The target is YbgC, an acyl-CoA thioester hydrolase from Planctomycetota; the sequence shown may be one domain of the protein. Its site combines hydrophobic strand residues with lysine-rich loops.

Target sequence: MTKRKLQNSICETQIIPRYSETDQGGIVHNSVYSIYFEIGRTELLRENGMAYSFLEENNCRMVVAEIQVKFRKPAYYDQKLTLRTECTNVTKAKIEHTYTLFRDDTKVTVAEGKTIVACVDGEGKPVKIPDFLYPAD

Starting design, a 91-residue minibinder: DDEDEIDFLKTLQILAKLVSKKDYEDAQEFVELARIFGFEARLYEKDGYAYVEVEAPEEKIEVFRELAEEFFDDPIDIPIYMLPNFFRKFR

The predicted pose of the binder on its target:
Amino acid sequence: MTKRKLQNSICETQIIPRYSETDQGGIVHNSVYSIYFEIGRTELLRENGMAYSFLEENNCRMVVAEIQVKFRKPAYYDQKLTLRTECTNVTKAKIEHTYTLFRDDTKVTVAEGKTIVACVDGEGKPVKIPDFLYPAD
Amino acid sequence: DDEDEIDFLKTLQILAKLVSKKDYEDAQEFVELARIFGFEARLYEKDGYAYVEVEAPEEKIEVFRELAEEFFDDPIDIPIYMLPNFFRKFR
């Protein structure tokens, strides 16, 4: 059971910005992109059979150590977008993900990002990245 | 305020005898993990040996000591060296 490995390192998730996520011009606030990235990471794990509760049961709570966002084009309220999330590196210390948010119809990139994620246990102590989060060879 | 404050920081030193590429990678990853969680950490060479060093409050040092036991696969002498580190309060 704990010998599971990440079978798929890429996930695409639909994002439709809500009104509460935008400013007066209907443009998504820069702070909201971290929430979209979290959605992408969560869906990537789910597609690999690892709900967040599974991680907690295996003594791993993900914490974000670093977020980088590059804003290419505005994203608008009610616009249909796709977030491509990729797990690009796993070490004992961290998991790296990259993100590309693009418009469904034109495939124009709206934003790009990177995150560094680490694991803590139920008491908040650092732990190494569990083996089941490593990609399958 | 203007009063001198002494923060008691301890140093965990782990002697990593770097005999393989994997040992070096494990040491670098341990340092990186400590830095991710906001602690000063480094990998350095002294007197022909390689060391992993983490500076942290005493309660956090034990966390890293336990983590080191999980991090390193090979039996390497890992001497734990505890020295109080004093930082001058600047004004």
């Amino acid at each position: 059971m704990t010998k599971r490995k990440l079978q798929n390192s890429i996930c695409e998730t639909q994002i439709i910005p809500r009104y509460s996520e935008t400013d007066q011009g209907g443009i998504v606030h820069n702070s909201v992109y971290s929430i979209y990235f979290e959605i992408g990471r969560t869906e990537l794990l789910r597609e690999n059979g690892m709900a967040y509760s599974f991680l907690e049961e295996n003594n791993c709570r993900m914490v974000v150590a670093e977020i980088q966002v590059k804003f290419r084009k505005p994203a608008y309220y009610d616009q249909k977008l796709t977030l491509r999330t990729e797990c690009t590196n796993v070490t004992k210390a961290k998991i790296e993900h990259t993100y590309t948010l693009f418009r469904d119809d034109t495939k124009v990139t709206v934003a790009e990002g990177k995150t560094i994620v680490a694991c803590v246990d139920g008491e908040g102590k650092p732990v190494k990245i569990p083996d089941f989060l490593y990609p399958a060879d | 305020d203007d009063e001198d404050e002494i923060d008691f920081l301890k140093t965990l030193q782990i002697l990593a005898k770097l005999v393989s590429k994997k040992d070096y990678e494990d040491a670098q990853e341990f340092v990186e993990l400590a830095r991710i969680f906001g602690f000063e950490a480094r990998l350095y060479e002294k007197d022909g040996y390689a060391y992993v060093e983490v500076e942290a409050p005493e309660e956090k040092i034990e966390v890293f000591r336990e983590l080191a036991e999980e991090f390193f696969d090979d039996p390497i002498d890992i001497p734990i060296y505890m020295l109080p580190n004093f930082f001058r309060k600047f004004r």

All structures and effects on binding here are computed predictions, presumably reasonable, but not measurements.

At the start, binder helix 2 sets D26, E29 and E32 along the target stretch from T91 to K94, while binder F37 rests on target V63, A118, V120 and P126. Binder helix 3 follows target K125 to K128. Mutations always refer to the binder, and each variant is made from and compared with the working design, the best one so far.

Problem: Is the I36E/F37Y/V63L variant a poorer binder than the starting design?

Solution: Yes, it is predicted to be far poorer. Originally, I36 grazes a mostly nonpolar target surface, F37 covers the hydrophobic patch and binder V63 meets target K125. The variant cannot be placed reliably, so its contacts are unknown. Adding a charge and a hydroxyl beside nonpolar residues may be costly. The starting design stays.

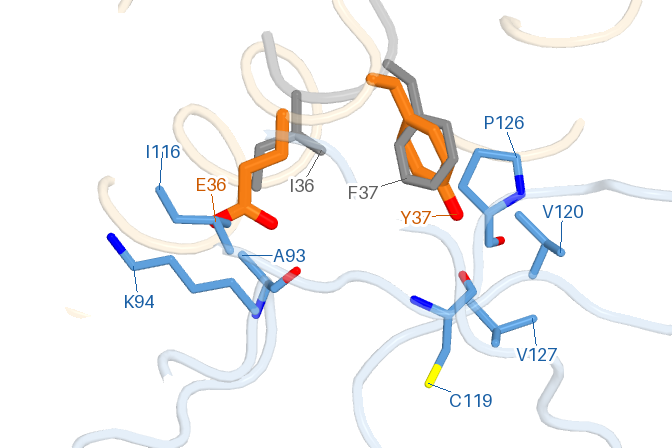
F37Y and I36E laid onto the earlier pose near target A93, K94, I116, V120 and P126, with old side chains gray, new ones orange and target residues blue. The close-ups each come from a single predicted structure, whose polar contacts are dashed; the text follows the consensus of the predictions, so the two can differ.

Problem: Predict the consequence of E29D for target engagement.

Solution: Probably stronger engagement. In helix 2, E29 leans on target T91 and hydrogen-bonds to the backbone of target K92. D29 keeps that bond and lies against K92 itself, suggesting that the shorter acid fits this loop better. Binder K22 no longer sits near the like charge of target K92, although binder F71 loses its backbone hydrogen bond there. E29D is carried forward.

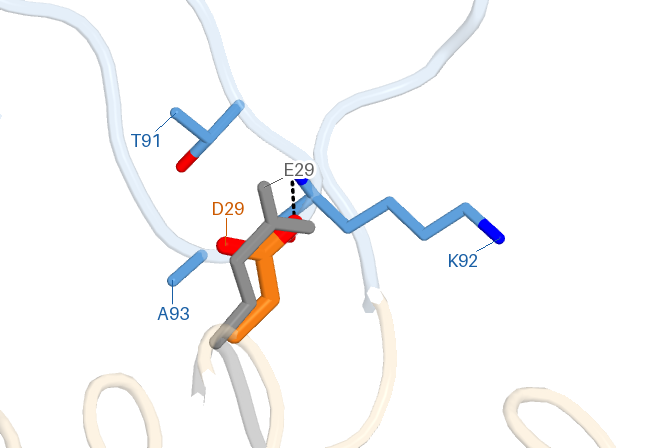
E29D beside target T91, K92 and A93.

Problem: Determine whether E32D/E70D/D74N/Y81F retains, exceeds or falls short of the binding of the working design.

Solution: It is predicted to exceed it. In helix 3, D70 keeps the backbone hydrogen bond with target K128 and trades packing for a salt bridge. In helix 2, D32 gives up the bridge E32 makes to target K94, while positions 74 and 81 make no lasting contact. Target K92 gains a salt bridge from binder D73 and regains its bond with F71, though binder K22 is close again. Better charge pairing overall may explain the gain, but no single mutation can be credited. All four are kept.

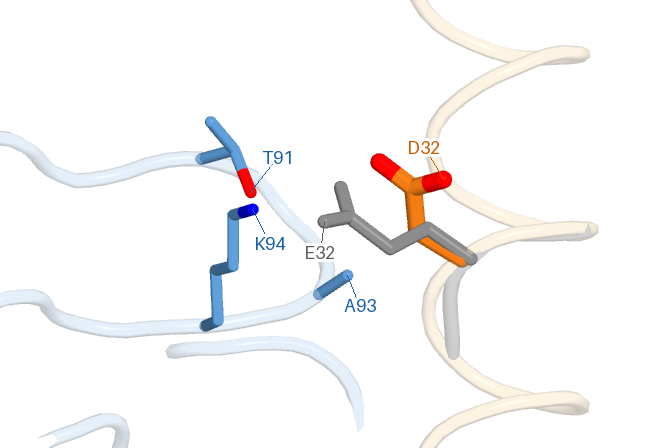
E32D beside target T91, A93 and K94.

Problem: Does L18A/E59A/A68V leave the binder binding the target better or worse than the working design?

Solution: Worse, by prediction. Neither loop position 18 nor helix 3 positions 59 and 68 steadily touch the target, before or after. Yet binder D70 and D73 lose their salt bridges, and L67 leaves target V127. An indirect shift in the binder's shape is plausible. The mutations are dropped.

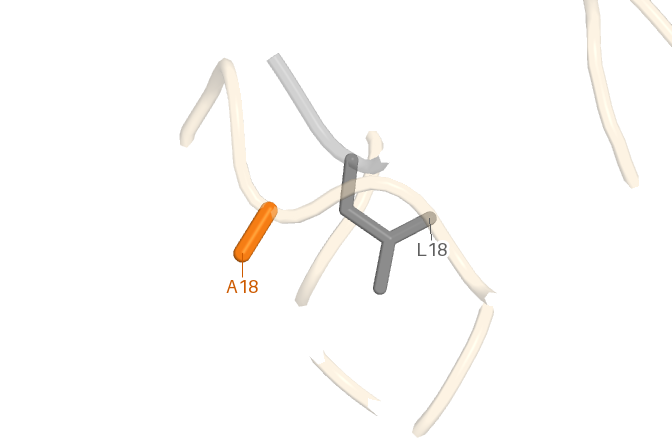
L18A, with no target residue near enough to draw.

Problem: Is the D29S/L67F/D70A/F72L variant worse at binding than the working design?

Solution: Yes, it is expected to be far worse, and it is set aside. It removes the acids that meet target K92 and K128, enlarges the leucine against target V127 and changes a loop residue that skims target K92. No dependable complex emerges, so lost polar contacts and crowding are only possible causes.

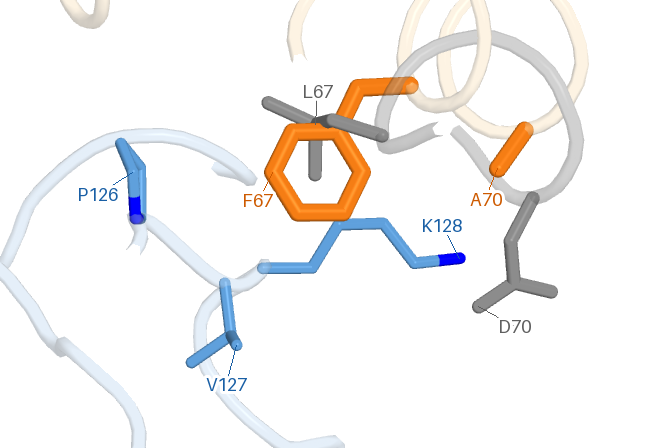
L67F and D70A beside target P126, V127 and K128.

Problem: Is F37W/F64Y/D73N a poorer binder of the target than the working design?

Solution: Yes, a far poorer one as modelled, and it is not kept. W37 meets the same hydrophobic residues as F37, Y64 newly brushes target P126, and N73 loses the salt bridge to target K92. The larger ring may fit badly, or the lost charge may matter, but these modest contact changes do not explain so large a drop.

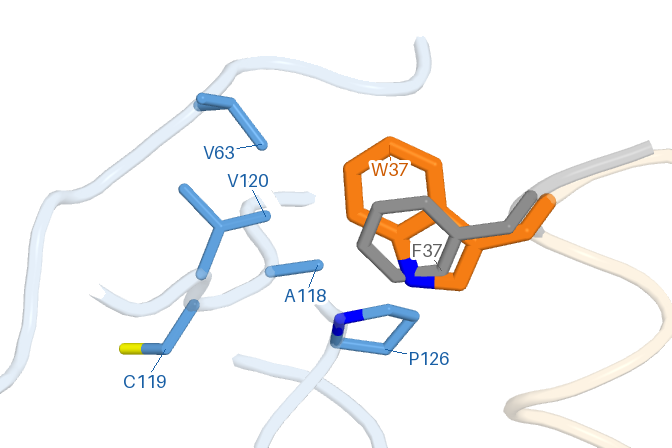
F37W beside target V63, A118, C119, V120 and P126.

Problem: Predict how A16I/E25R/K60M affects target engagement.

Solution: Stronger engagement is predicted. K60 in helix 3 has no stable target contact, whereas M60 rests against target P126. Methionine's flexible, nonpolar chain suits a proline ring, and the swap removes a positive charge near a lysine-rich loop. Positions 16 and 25 remain outside the interface. Binder D32 now meets target A93 and forms a salt bridge with target K94, while binder D73 loses its bridge. M60 is a plausible contributor but is not tested alone. All three mutations join the working design.

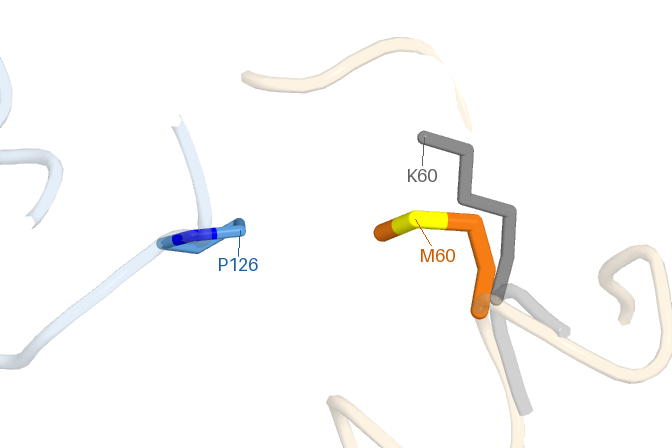
K60M beside target P126.

Problem: Determine whether L9I/Y51I/P79Q retains, exceeds or falls short of the working design's binding.

Solution: It retains about the same predicted binding. Loop positions 9 and 79 and strand position 51 hold no steady contact with the target in either form, which probably explains the tolerance. The working design is unchanged.

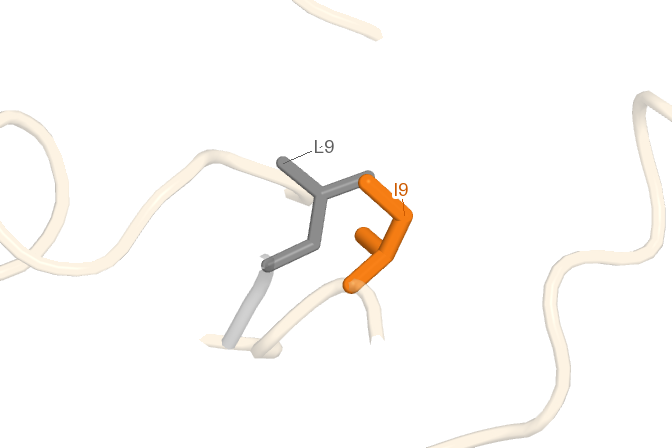
L9I, with no target residue within drawing range.

Problem: Tell me whether F71Y leaves the binder binding the target better or worse than the working design.

Solution: Worse, as computed, so F71 stays. Both rings at this helix 3 position lie against target K92 and K128, and the backbone hydrogen bond with K92 persists. The contacts therefore do not explain the loss. Since the only difference is a hydroxyl, that group may be awkward to fit or costly to shield from water.

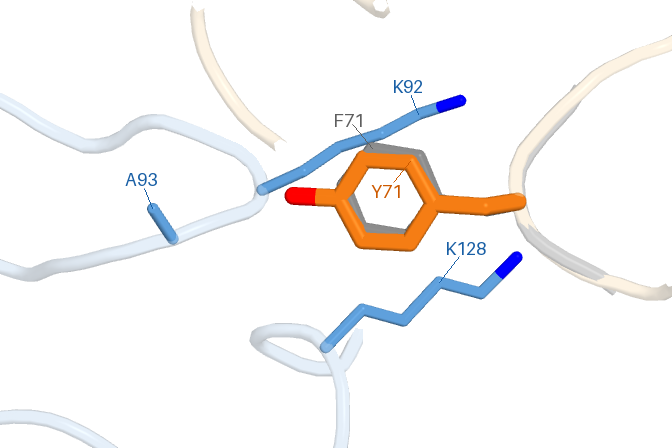
F71Y beside target K92, A93 and K128.

Problem: Is the I61V variant worse at binding than the working design?

Solution: No, they are predicted to be comparable. Although position 61 follows M60 in helix 3, neither isoleucine nor valine there engages the target, and losing one carbon appears harmless. The working design keeps I61.

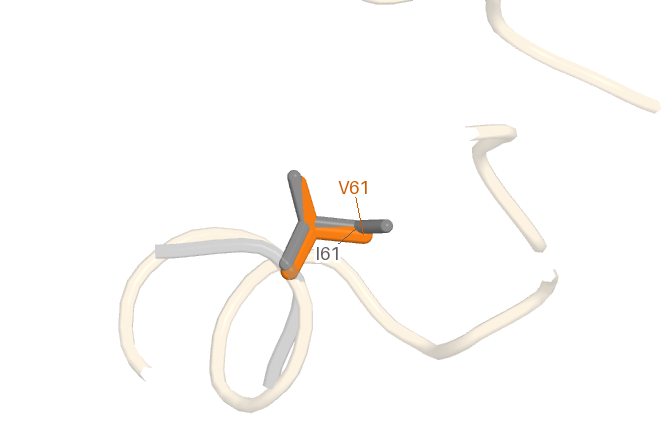
I61V, with no target residue close enough to show.

Problem: Is D29Y/D32N/I36L/D70S a poorer binder than the working design?

Solution: Yes, far poorer in the prediction, and it is discarded. Y29 touches target T91 and K92 but loses the hydrogen bond to the K92 backbone. N32 and S70 lose the salt bridges to target K94 and K128. L36 meets target A65, K94 and I116, where I36 meets A93 and K94. The new packing apparently cannot replace what the acids supply.

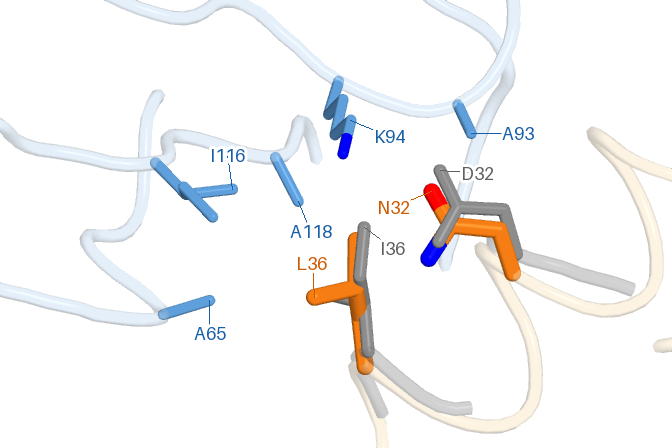
I36L and D32N beside target A65, A93, K94, I116 and A118.

Problem: Predict the consequence of A50V for target engagement.

Solution: Probably no real change in engagement. Position 50 lies in strand 3, outside the interface with either side chain, and the binder seems to accommodate the extra bulk. The mutation is not adopted.

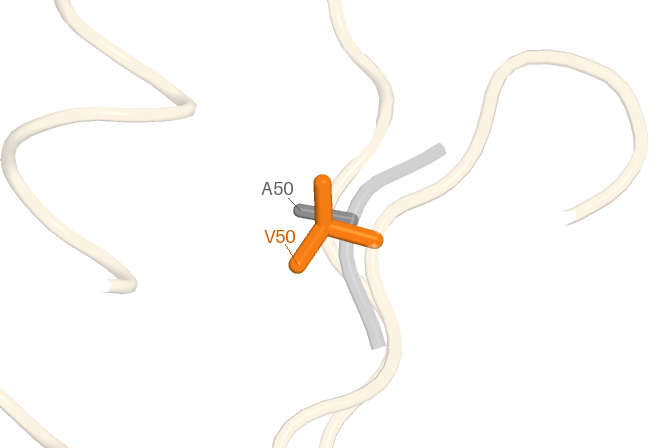
A50V, with no target residue near enough to draw.

Problem: Determine whether L43A/E53N/E62K retains, exceeds or falls short of the binding of the working design.

Solution: It is expected to fall short, and is dropped. Strand positions 43 and 53 and helix position 62 have no persistent target contact in either design, but binder D32 and I36 both lose touch with target A93. Altered internal packing, or a more positive binder facing the target's lysines, could be responsible.

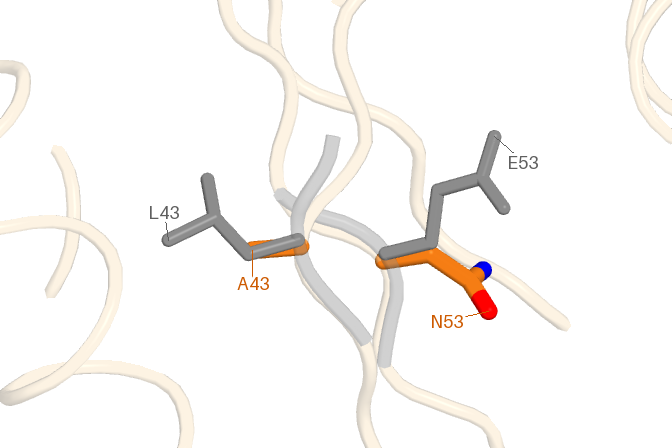
L43A and E53N, with no target residue within drawing range.

Problem: Tell me whether L18A/E59A/M82I leaves the binder binding the target better or worse than the working design.

Solution: Worse, as modelled, so it is not kept. None of these positions engages the target before or after, yet binder D32 loses its contact with target A93 and its bridge to target K94. Both variants containing L18A/E59A lose ground, which casts suspicion on that pair without separating its members.

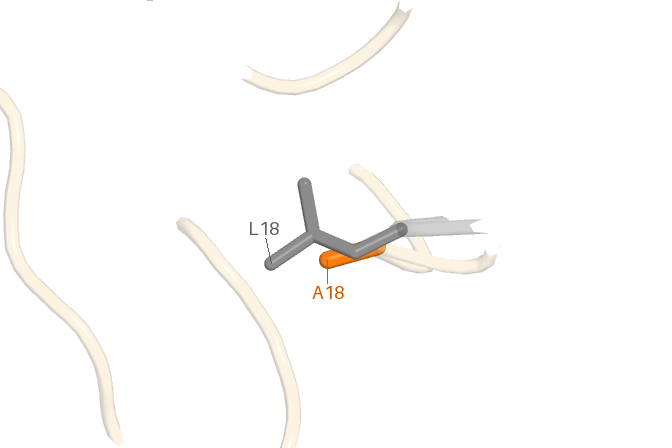
L18A, with no target residue close enough to show.

Problem: Is D32R/F37Y/L67I/D70N worse at binding than the working design?

Solution: Yes, it is predicted to be far worse, and is rejected. The mutations remove the acids paired with target K94 and K128 and alter the side chains on the hydrophobic patch and target V127. R32 might also repel target K94, but without a trustworthy placement this remains an inference.

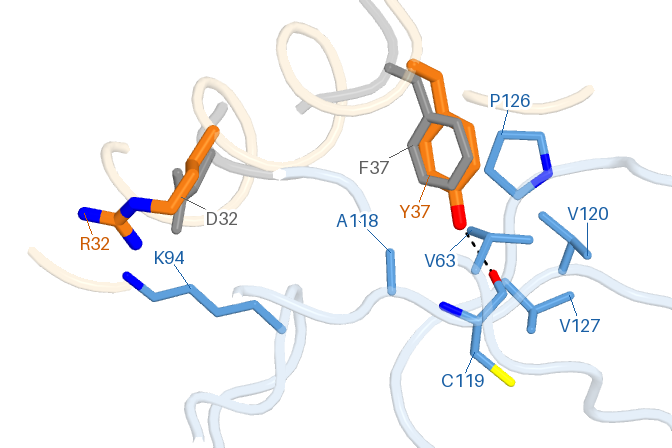
F37Y and D32R beside target V63, K94, A118, V120 and P126.

Problem: Is the K22R/D26S/D29L/D32V variant a poorer binder than the working design?

Solution: Yes, its computed binding is far poorer, and the working design stands. Binder D26 and D32 normally form salt bridges with target K92 and K94, and D29 bonds to the K92 backbone. The variant strips these acids from helix 2 while keeping a positive charge at position 22. Its position on the target is uncertain, but lost charge complementarity is a likely cause.

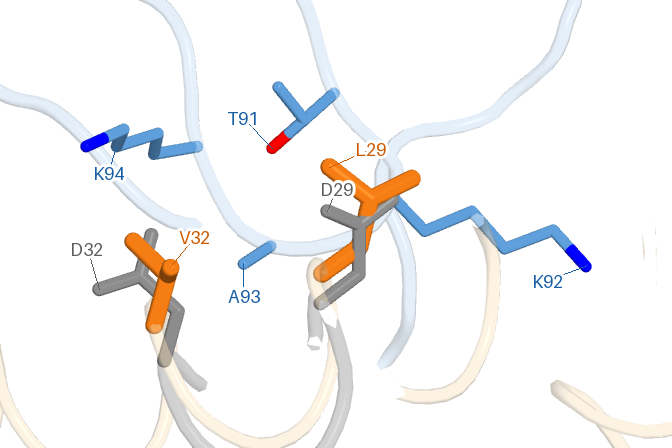
D29L and D32V laid onto the earlier pose, beside target T91, K92, A93 and K94.

Problem: Predict what D32P/L33M/L67Y/F71V does to target engagement.

Solution: Probably far weaker engagement, so it is set aside. The original residues meet target A93 and K94 from helix 2, and target K92, V127 and K128 from helix 3. Their replacements cannot be located with confidence. Proline removes a charge and may distort helix 2, while valine offers much less packing surface than phenylalanine.

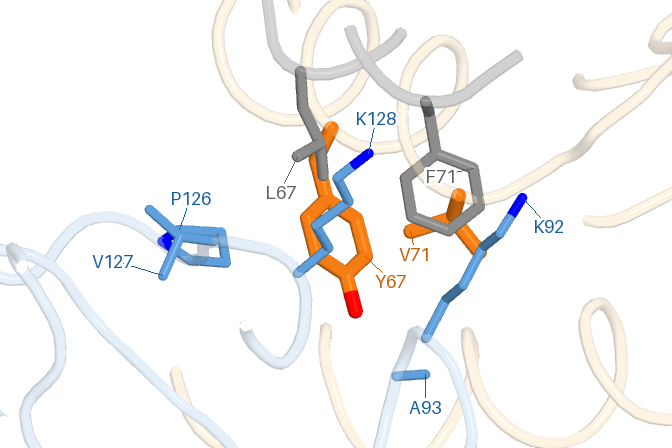
L67Y and F71V beside target K92, A93, P126, V127 and K128.

Problem: Determine whether L33A/V63R/D70Y retains, exceeds or falls short of the working design's binding.

Solution: It is predicted to fall far short, and is dropped. A33 still touches target A93, and R63 still touches target K125, now pairing like charges. Y70 lies against target K128 without the former salt bridge or backbone hydrogen bond. Binder D32 also loses target A93, and F37 loses target V63. Poorer charge matching and looser packing may both contribute.

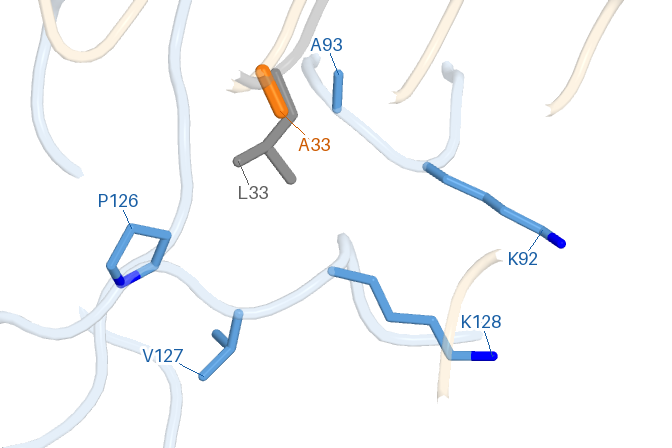
L33A beside target K92, A93, P126, V127 and K128.

Problem: Tell me whether R91N leaves the binder binding the target better or worse than the working design.

Solution: Neither; predicted binding looks about equal. The binder's C-terminal residue makes no lasting target contact as arginine or asparagine, so its charge seems to matter little. R91 stays.

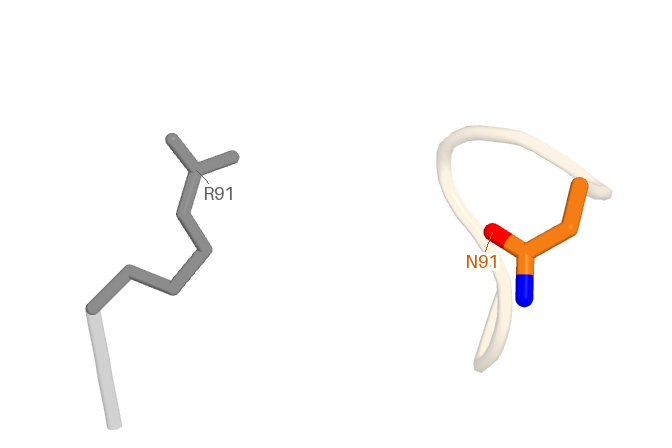
R91N with the old binder laid onto the new pose, and no target residue near enough to draw.

The best design overall carries A16I/E25R/E29D/E32D/K60M/E70D/D74N/Y81F. It is predicted to bind far better than the starting design, and its interface is modelled with confidence.

Final sequence: DDEDEIDFLKTLQILIKLVSKKDYRDAQDFVDLARIFGFEARLYEKDGYAYVEVEAPEEMIEVFRELAEDFFDNPIDIPIFMLPNFFRKFR

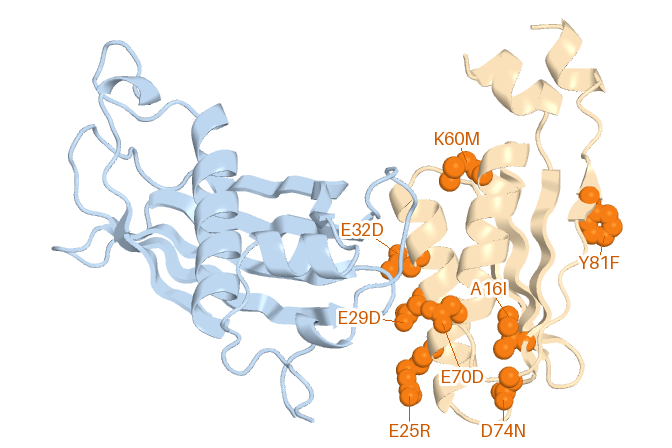
The whole final complex, with the target pale blue, the binder pale orange and side chains that differ from the start as orange spheres.

The predictions favor a binder that meets this target's lysines with acids. On helix 2, D26 pairs with target K92, D29 hydrogen-bonds to that residue's backbone and D32 pairs with target K94. On helix 3, D70 pairs with target K128. The preference for aspartate over glutamate is isolated only at position 29; at 32 and 70 it comes within a group of mutations.

They also favor nonpolar side chains alongside those acids. Binder L33 and I36 cover target A93, and F37 covers target V63, A118, V120 and P126. Binder M60, V63 and L67 meet target P126, K125 and V127, respectively. At position 71, against target K92 and K128, phenylalanine is preferred to tyrosine.

The predictions argue against removing the interface acids or placing positive charges opposite the target's lysines. Larger or more polar rings at 37, replacements for L67 and the L18A/E59A pair also accompany weaker predicted binding, though always with other mutations. Positions outside the interface often tolerate change, but some appear to support the helices that carry it and are best altered with care.